Interviewer: The target is an annexin from Prochlorococcus, possibly just one domain: MKEMHNENNIMTSSAKKYNHYQNSSNKYSEFDKRKLRGKMNNLFNGSAEDKLKALNLAEELADKSTLPILRRGLKDMDPEIVELSASLIGKFK

The starting binder is a nanobody, numbered sequentially along its chain: EVQLVESGGGLVQAGGSLGLSCSASGLTIDAYPMGWYRQAPGKQREFVARISLLGSTDYADTVKGRFTISRDNAKNTVYLQMNSLKPEDTAVYYCSSGIAFRDVYWGQGTLVTVSS

How does it sit?

Designer: It has no reliably placed pose. All structures and binding outcomes here are computer predictions, not measurements.

Interviewer: What about L54F+F101L+R102W, in CDR2 and CDR3?

Designer: With no known contacts to lose, it is still predicted to bind more weakly. No pose emerges to explain why.

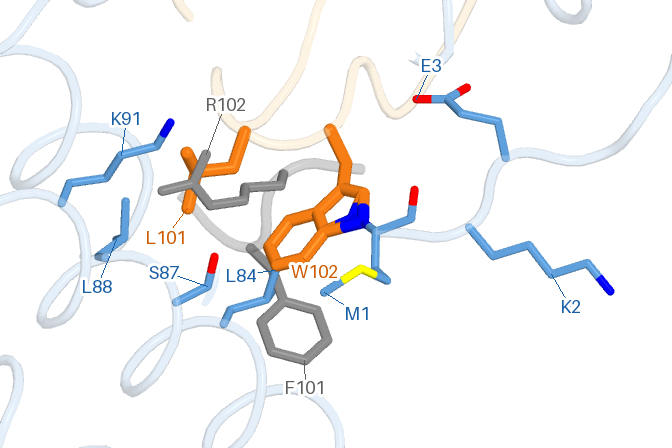
F101L+R102W near target Leu84 and Lys91, with old side chains gray, new ones orange and target residues blue. Only one of the repeated predictions is pictured each time, with dashes for its possible hydrogen bonds; the description keeps to bonds found in a majority of the models.

Interviewer: And P33R+S56V, in CDR1 and CDR2?

Designer: The pair is predicted to be tolerated, without gain. Placement remains uncertain, and we keep the start.

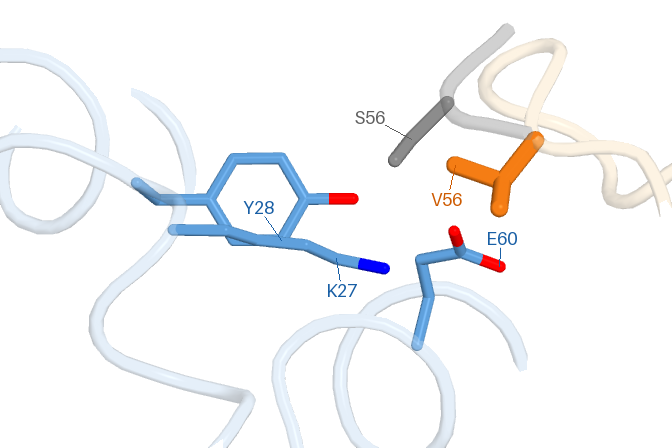
S56V with target Lys27, Tyr28 and Glu60.

Interviewer: L53Y+V104A, in CDR2 and CDR3?

Designer: Enlarging one side chain and trimming the other is expected to hurt, again without an interpretable pose.

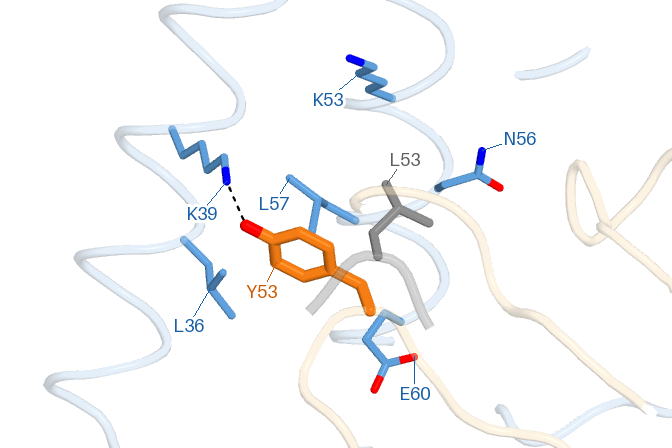
L53Y with target Lys53, Asn56 and Leu57.

Interviewer: R50W+R102I+D103M, making charged loop residues hydrophobic?

Designer: That is predicted to diminish binding, and the nanobody still doesn't settle.

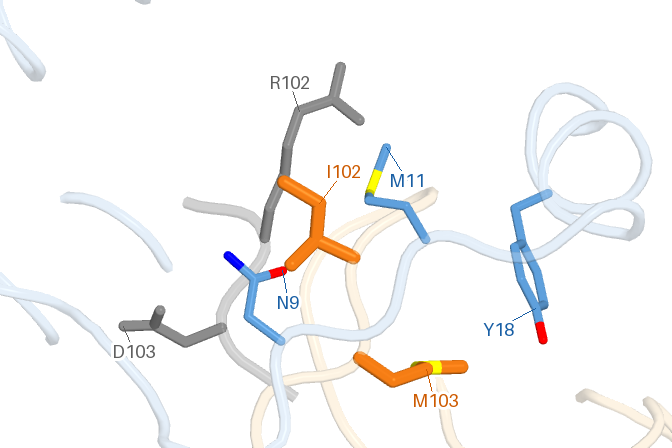
R102I+D103M with target Asn9, Met11 and Tyr18.

Interviewer: L53Y+L54V+F101L, reshaping hydrophobic loop residues?

Designer: It is predicted to be damaging, for no visible reason. The start remains the working design.

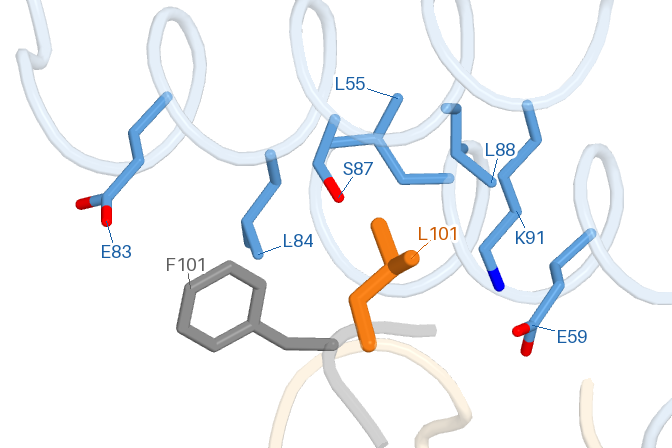
F101L with target Leu84, Ser87 and Leu88.

Interviewer: S52R+I99F+D103P, in CDR2 and CDR3?

Designer: From those unplaced residues comes a variant predicted to bind far more tightly, now with a defined pose. Arg52 forms a salt bridge with target Glu59 and lies against its His20 and Glu60. Phe99 meets the target's Leu55, Asn56 and Leu84, while Pro103 has no lasting contact. A cation beside acids and a ring beside leucines plausibly both contribute. This becomes the working design.

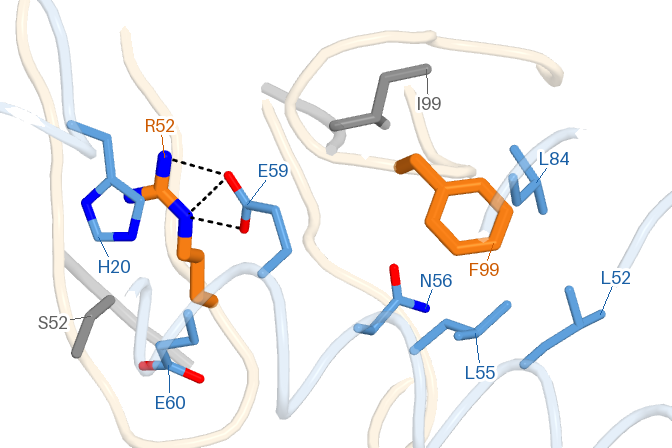
I99F+S52R with target Leu55, Glu59 and Leu84.

Interviewer: What does R52G+F99I do?

Designer: It replaces that bridging arginine and that ring, and is predicted to be very damaging. The pose shifts, Gly52 only grazes target Glu60, and Ile99 rests on target Leu52 instead. Pro103 evidently cannot sustain the gain without them.

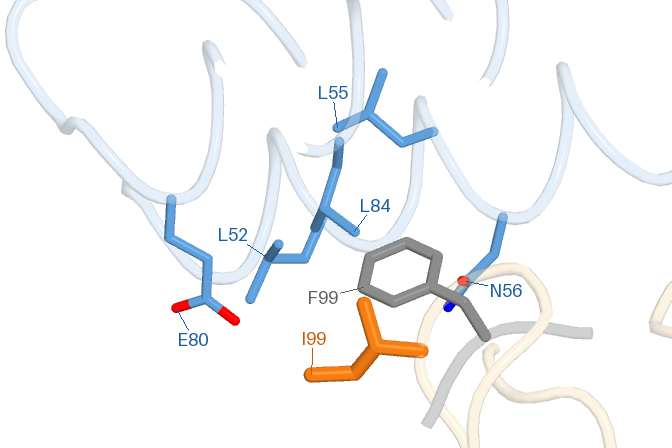
F99I with target Leu52, Leu55 and Leu84.

Interviewer: T57V+Y59L, in CDR2?

Designer: Neither original holds steady contact, and predicted binding is about unchanged. Leu59 merely brushes target Tyr18, so both probably lie outside the main interface. We keep neither mutation.

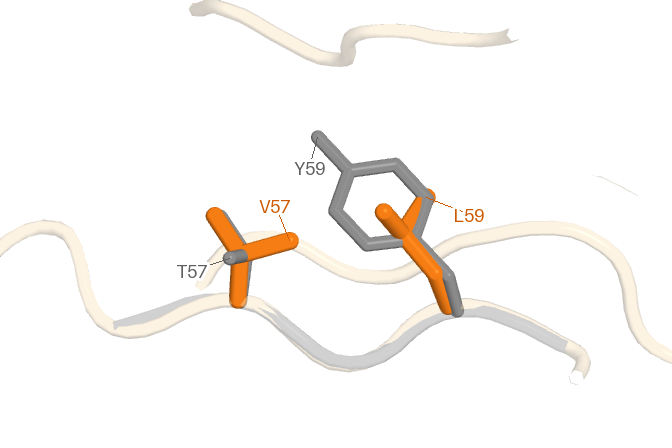
T57V+Y59L, with no target residue close enough to draw.

Interviewer: D30Q+F99V+F101Y?

Designer: CDR1's Asp30 skims target Lys53, Phe99 occupies its leucine patch, and Phe101 lies against the target's Glu59, Ser87, Leu88 and Lys91. The mutations are expected to hurt. Tyr101 gains a hydrogen bond to target Ser87, but Gln30 loses touch and Val99 hardly reaches the surface. Lost packing may outweigh the new bond.

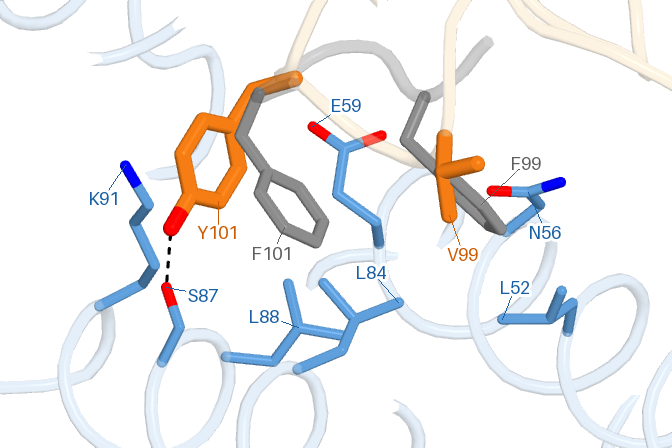
F101Y+F99V with target Leu84, Ser87 and Leu88.

Interviewer: R52G+L53Y+L54T?

Designer: Beside the bridging Arg52, both leucines press on target Leu57 and bond to its Glu60 through their backbones. Leu54 also reaches target Tyr28 and Leu36. The variant is predicted to bind far more weakly, and no dependable pose survives. Losing charge and hydrophobic fit together probably unseats CDR2.

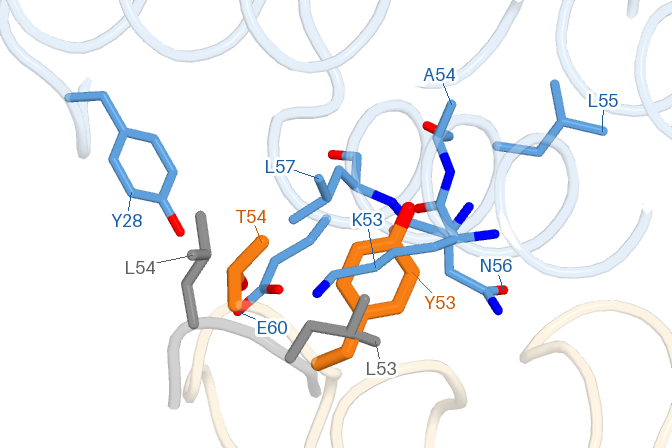
L54T+L53Y, laid onto the earlier pose, with target Tyr28, Leu57 and Glu60.

Interviewer: A31P+P33D+G55I?

Designer: Ala31 and Gly55 make backbone hydrogen bonds to target Asn56 and Glu60 respectively, and Pro33 rests on that asparagine. The trio is predicted to diminish binding sharply. The pose moves and both bonds disappear; proline has no amide hydrogen to donate. Asp33 bonds to target Asn56 but approaches its Glu60, which probably repels it.

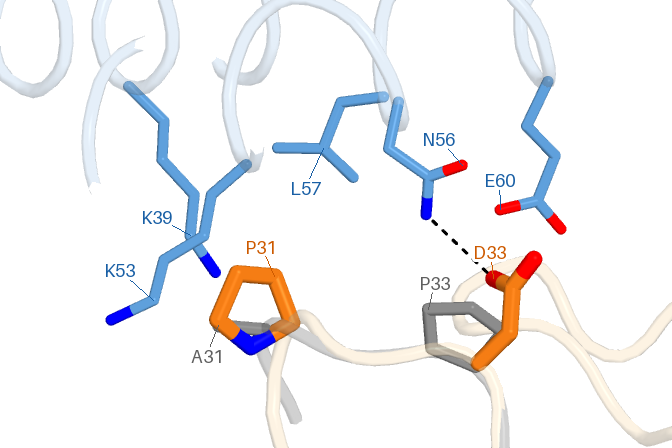
A31P+P33D with target Lys53, Asn56 and Glu60.

Interviewer: T57Q+D58E?

Designer: These CDR2 residues have no steady target partner. The pair is predicted to boost binding, and joins the working design. Neither replacement engages the target, but CDR1's Thr28 and Ala31 now reach target Glu49, while some CDR2 contacts go. The effect looks indirect, and the contacts don't explain it well.

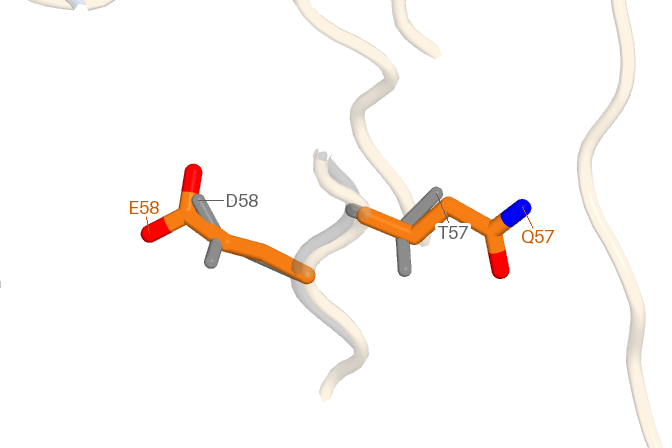
D58E+T57Q, with no target residue within drawing range.

Interviewer: P33T+E58D+V104L?

Designer: Pro33 sits against target Asn56, Glu58 is free, and Val104 grazes target Met4. This trial is predicted to be advantageous, so we carry it forward, restoring Asp58. In a shifted pose, Thr33 bonds to target Asn56 through backbone and side chain, as does Gly98 through its backbone. Leu104 just brushes target Glu80. A small, neutral hydrogen-bonding residue seems to suit position 33, though it isn't tested alone. Arg52 loses its salt bridge, so that appears dispensable.

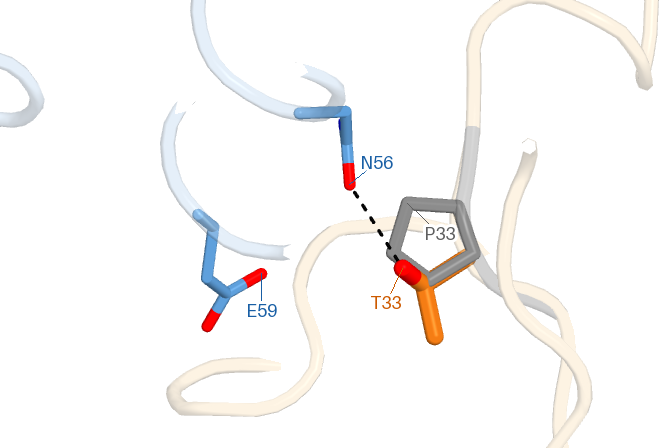
P33T with target Asn56 and Glu59.

Interviewer: L27R+L54I+G98T?

Designer: CDR1's Leu27 skims target Glu49, Leu54 fills its hydrophobic patch, and Gly98 holds target Asn56. The set is expected to hurt badly. Arg27 gains a salt bridge to target Glu80, but the pose shifts, Ile54 loses target Leu36 and Leu57, and Thr98 loses the backbone bond. Branching near the backbone may fit poorly at both places.

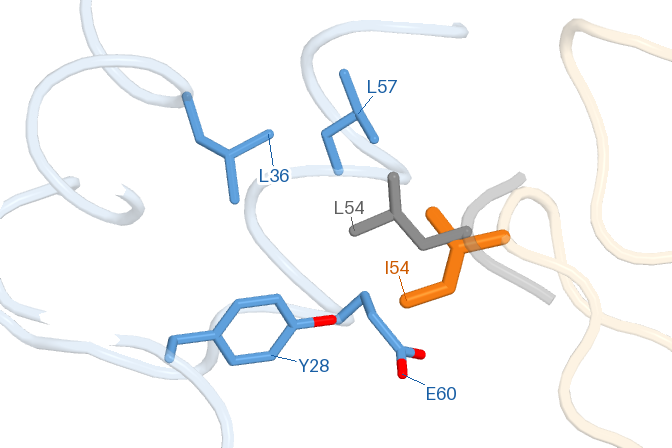
L54I with target Tyr28, Leu36 and Leu57.

Interviewer: L53R+G98T+F99L?

Designer: Leu53 lies along the target's Lys53, Asn56 and Leu57, while Gly98 and Phe99 also engage that asparagine. Binding is predicted to diminish greatly. Arg53 approaches target Lys39, a like charge, Thr98 again loses the bond, and Leu99 misses target Leu55 and Leu84. Repulsion and poorer fit could both matter.

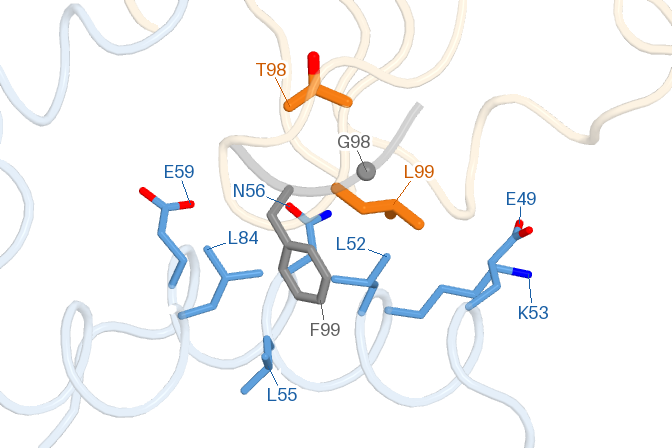
F99L+G98T with target Leu55, Asn56 and Leu84.

Interviewer: Y32F+G98F?

Designer: CDR1's Tyr32 hydrogen-bonds to target Glu49 and leans on its Leu52, and Gly98 bonds to its Asn56. The pair is predicted to be highly damaging. Both bonds vanish as the binder shifts. Phe32 lacks the hydroxyl, and a ring at 98 probably prevents close approach.

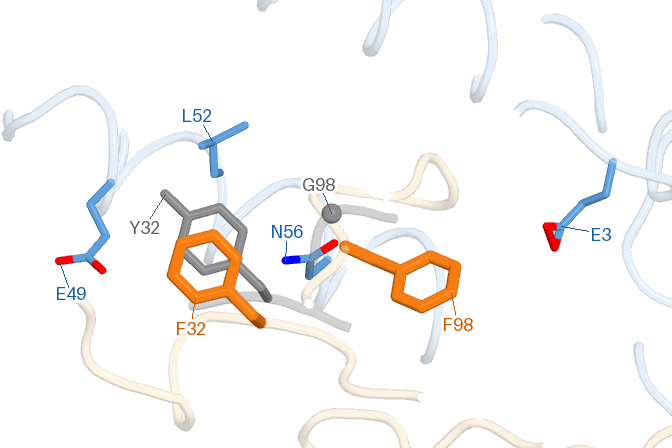
Y32F+G98F with target Glu49, Leu52 and Asn56.

Interviewer: D30F+G98A+F101L?

Designer: Asp30 now forms a salt bridge with target Lys53, Gly98 holds its Asn56, and Phe101 covers its Leu84, Ser87, Leu88 and Lys91. This variant is predicted to bind much more weakly. In the altered pose, Phe30 has no steady partner and Leu101 rests only on target Glu59. Even alanine loses the bond at 98, suggesting little room there, although that position never changes alone.

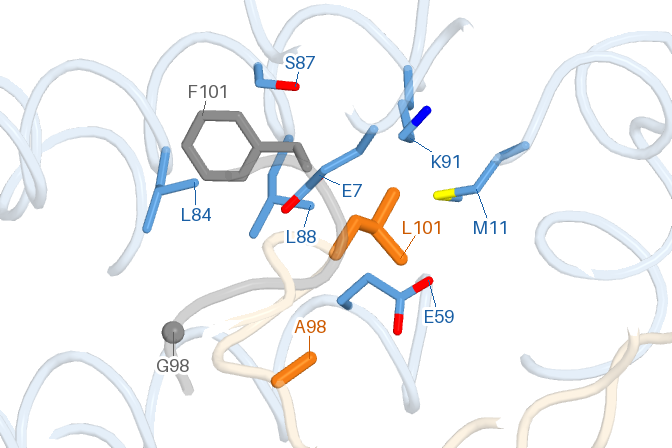
F101L+G98A with target Glu59, Leu84 and Leu88.

Interviewer: Which design comes out best?

Designer: The one carrying P33T+S52R+T57Q+I99F+D103P+V104L, predicted to bind far more tightly than the start, with a confidently modelled interface: EVQLVESGGGLVQAGGSLGLSCSASGLTIDAYTMGWYRQAPGKQREFVARIRLLGSQDYADTVKGRFTISRDNAKNTVYLQMNSLKPEDTAVYYCSSGFAFRPLYWGQGTLVTVSS

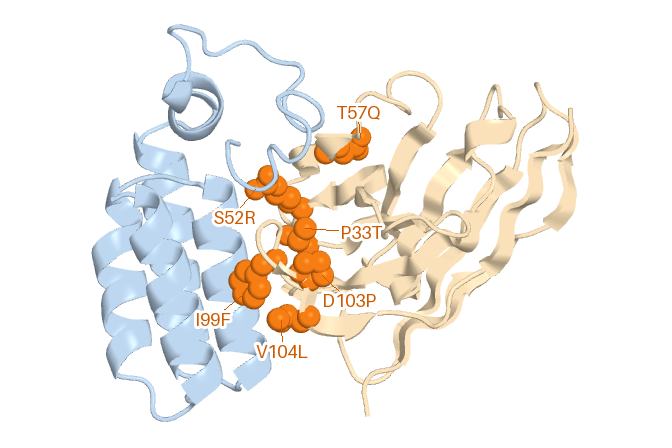
The whole final complex, with target pale blue, binder pale orange and side chains that differ from the start as orange spheres.

Interviewer: What does this target want from a binder?

Designer: The predictions favor three loops gripping a mostly helical surface around target Asn56. In CDR1, they favor hydrogen-bonding Thr28 and Tyr32 for target Glu49, acidic Asp30 for its Lys53, and small Ala31 and Thr33 for its Asn56. In CDR2, they favor Arg52 beside target Glu60, leucines at 53 and 54 against its Leu57, and backbone bonds to that glutamate from positions 53 to 56. In CDR3, they favor glycine at 98, phenylalanines at 99 and 101 over the target's Leu55, Leu84 and Leu88, and Arg102 paired with its Glu83.

Since the mutations come in groups, the cautions are inferences: avoid any side chain at 98, smaller replacements for those rings, proline at 31, bulk at 55, an acid at 33 and a positive charge at 53.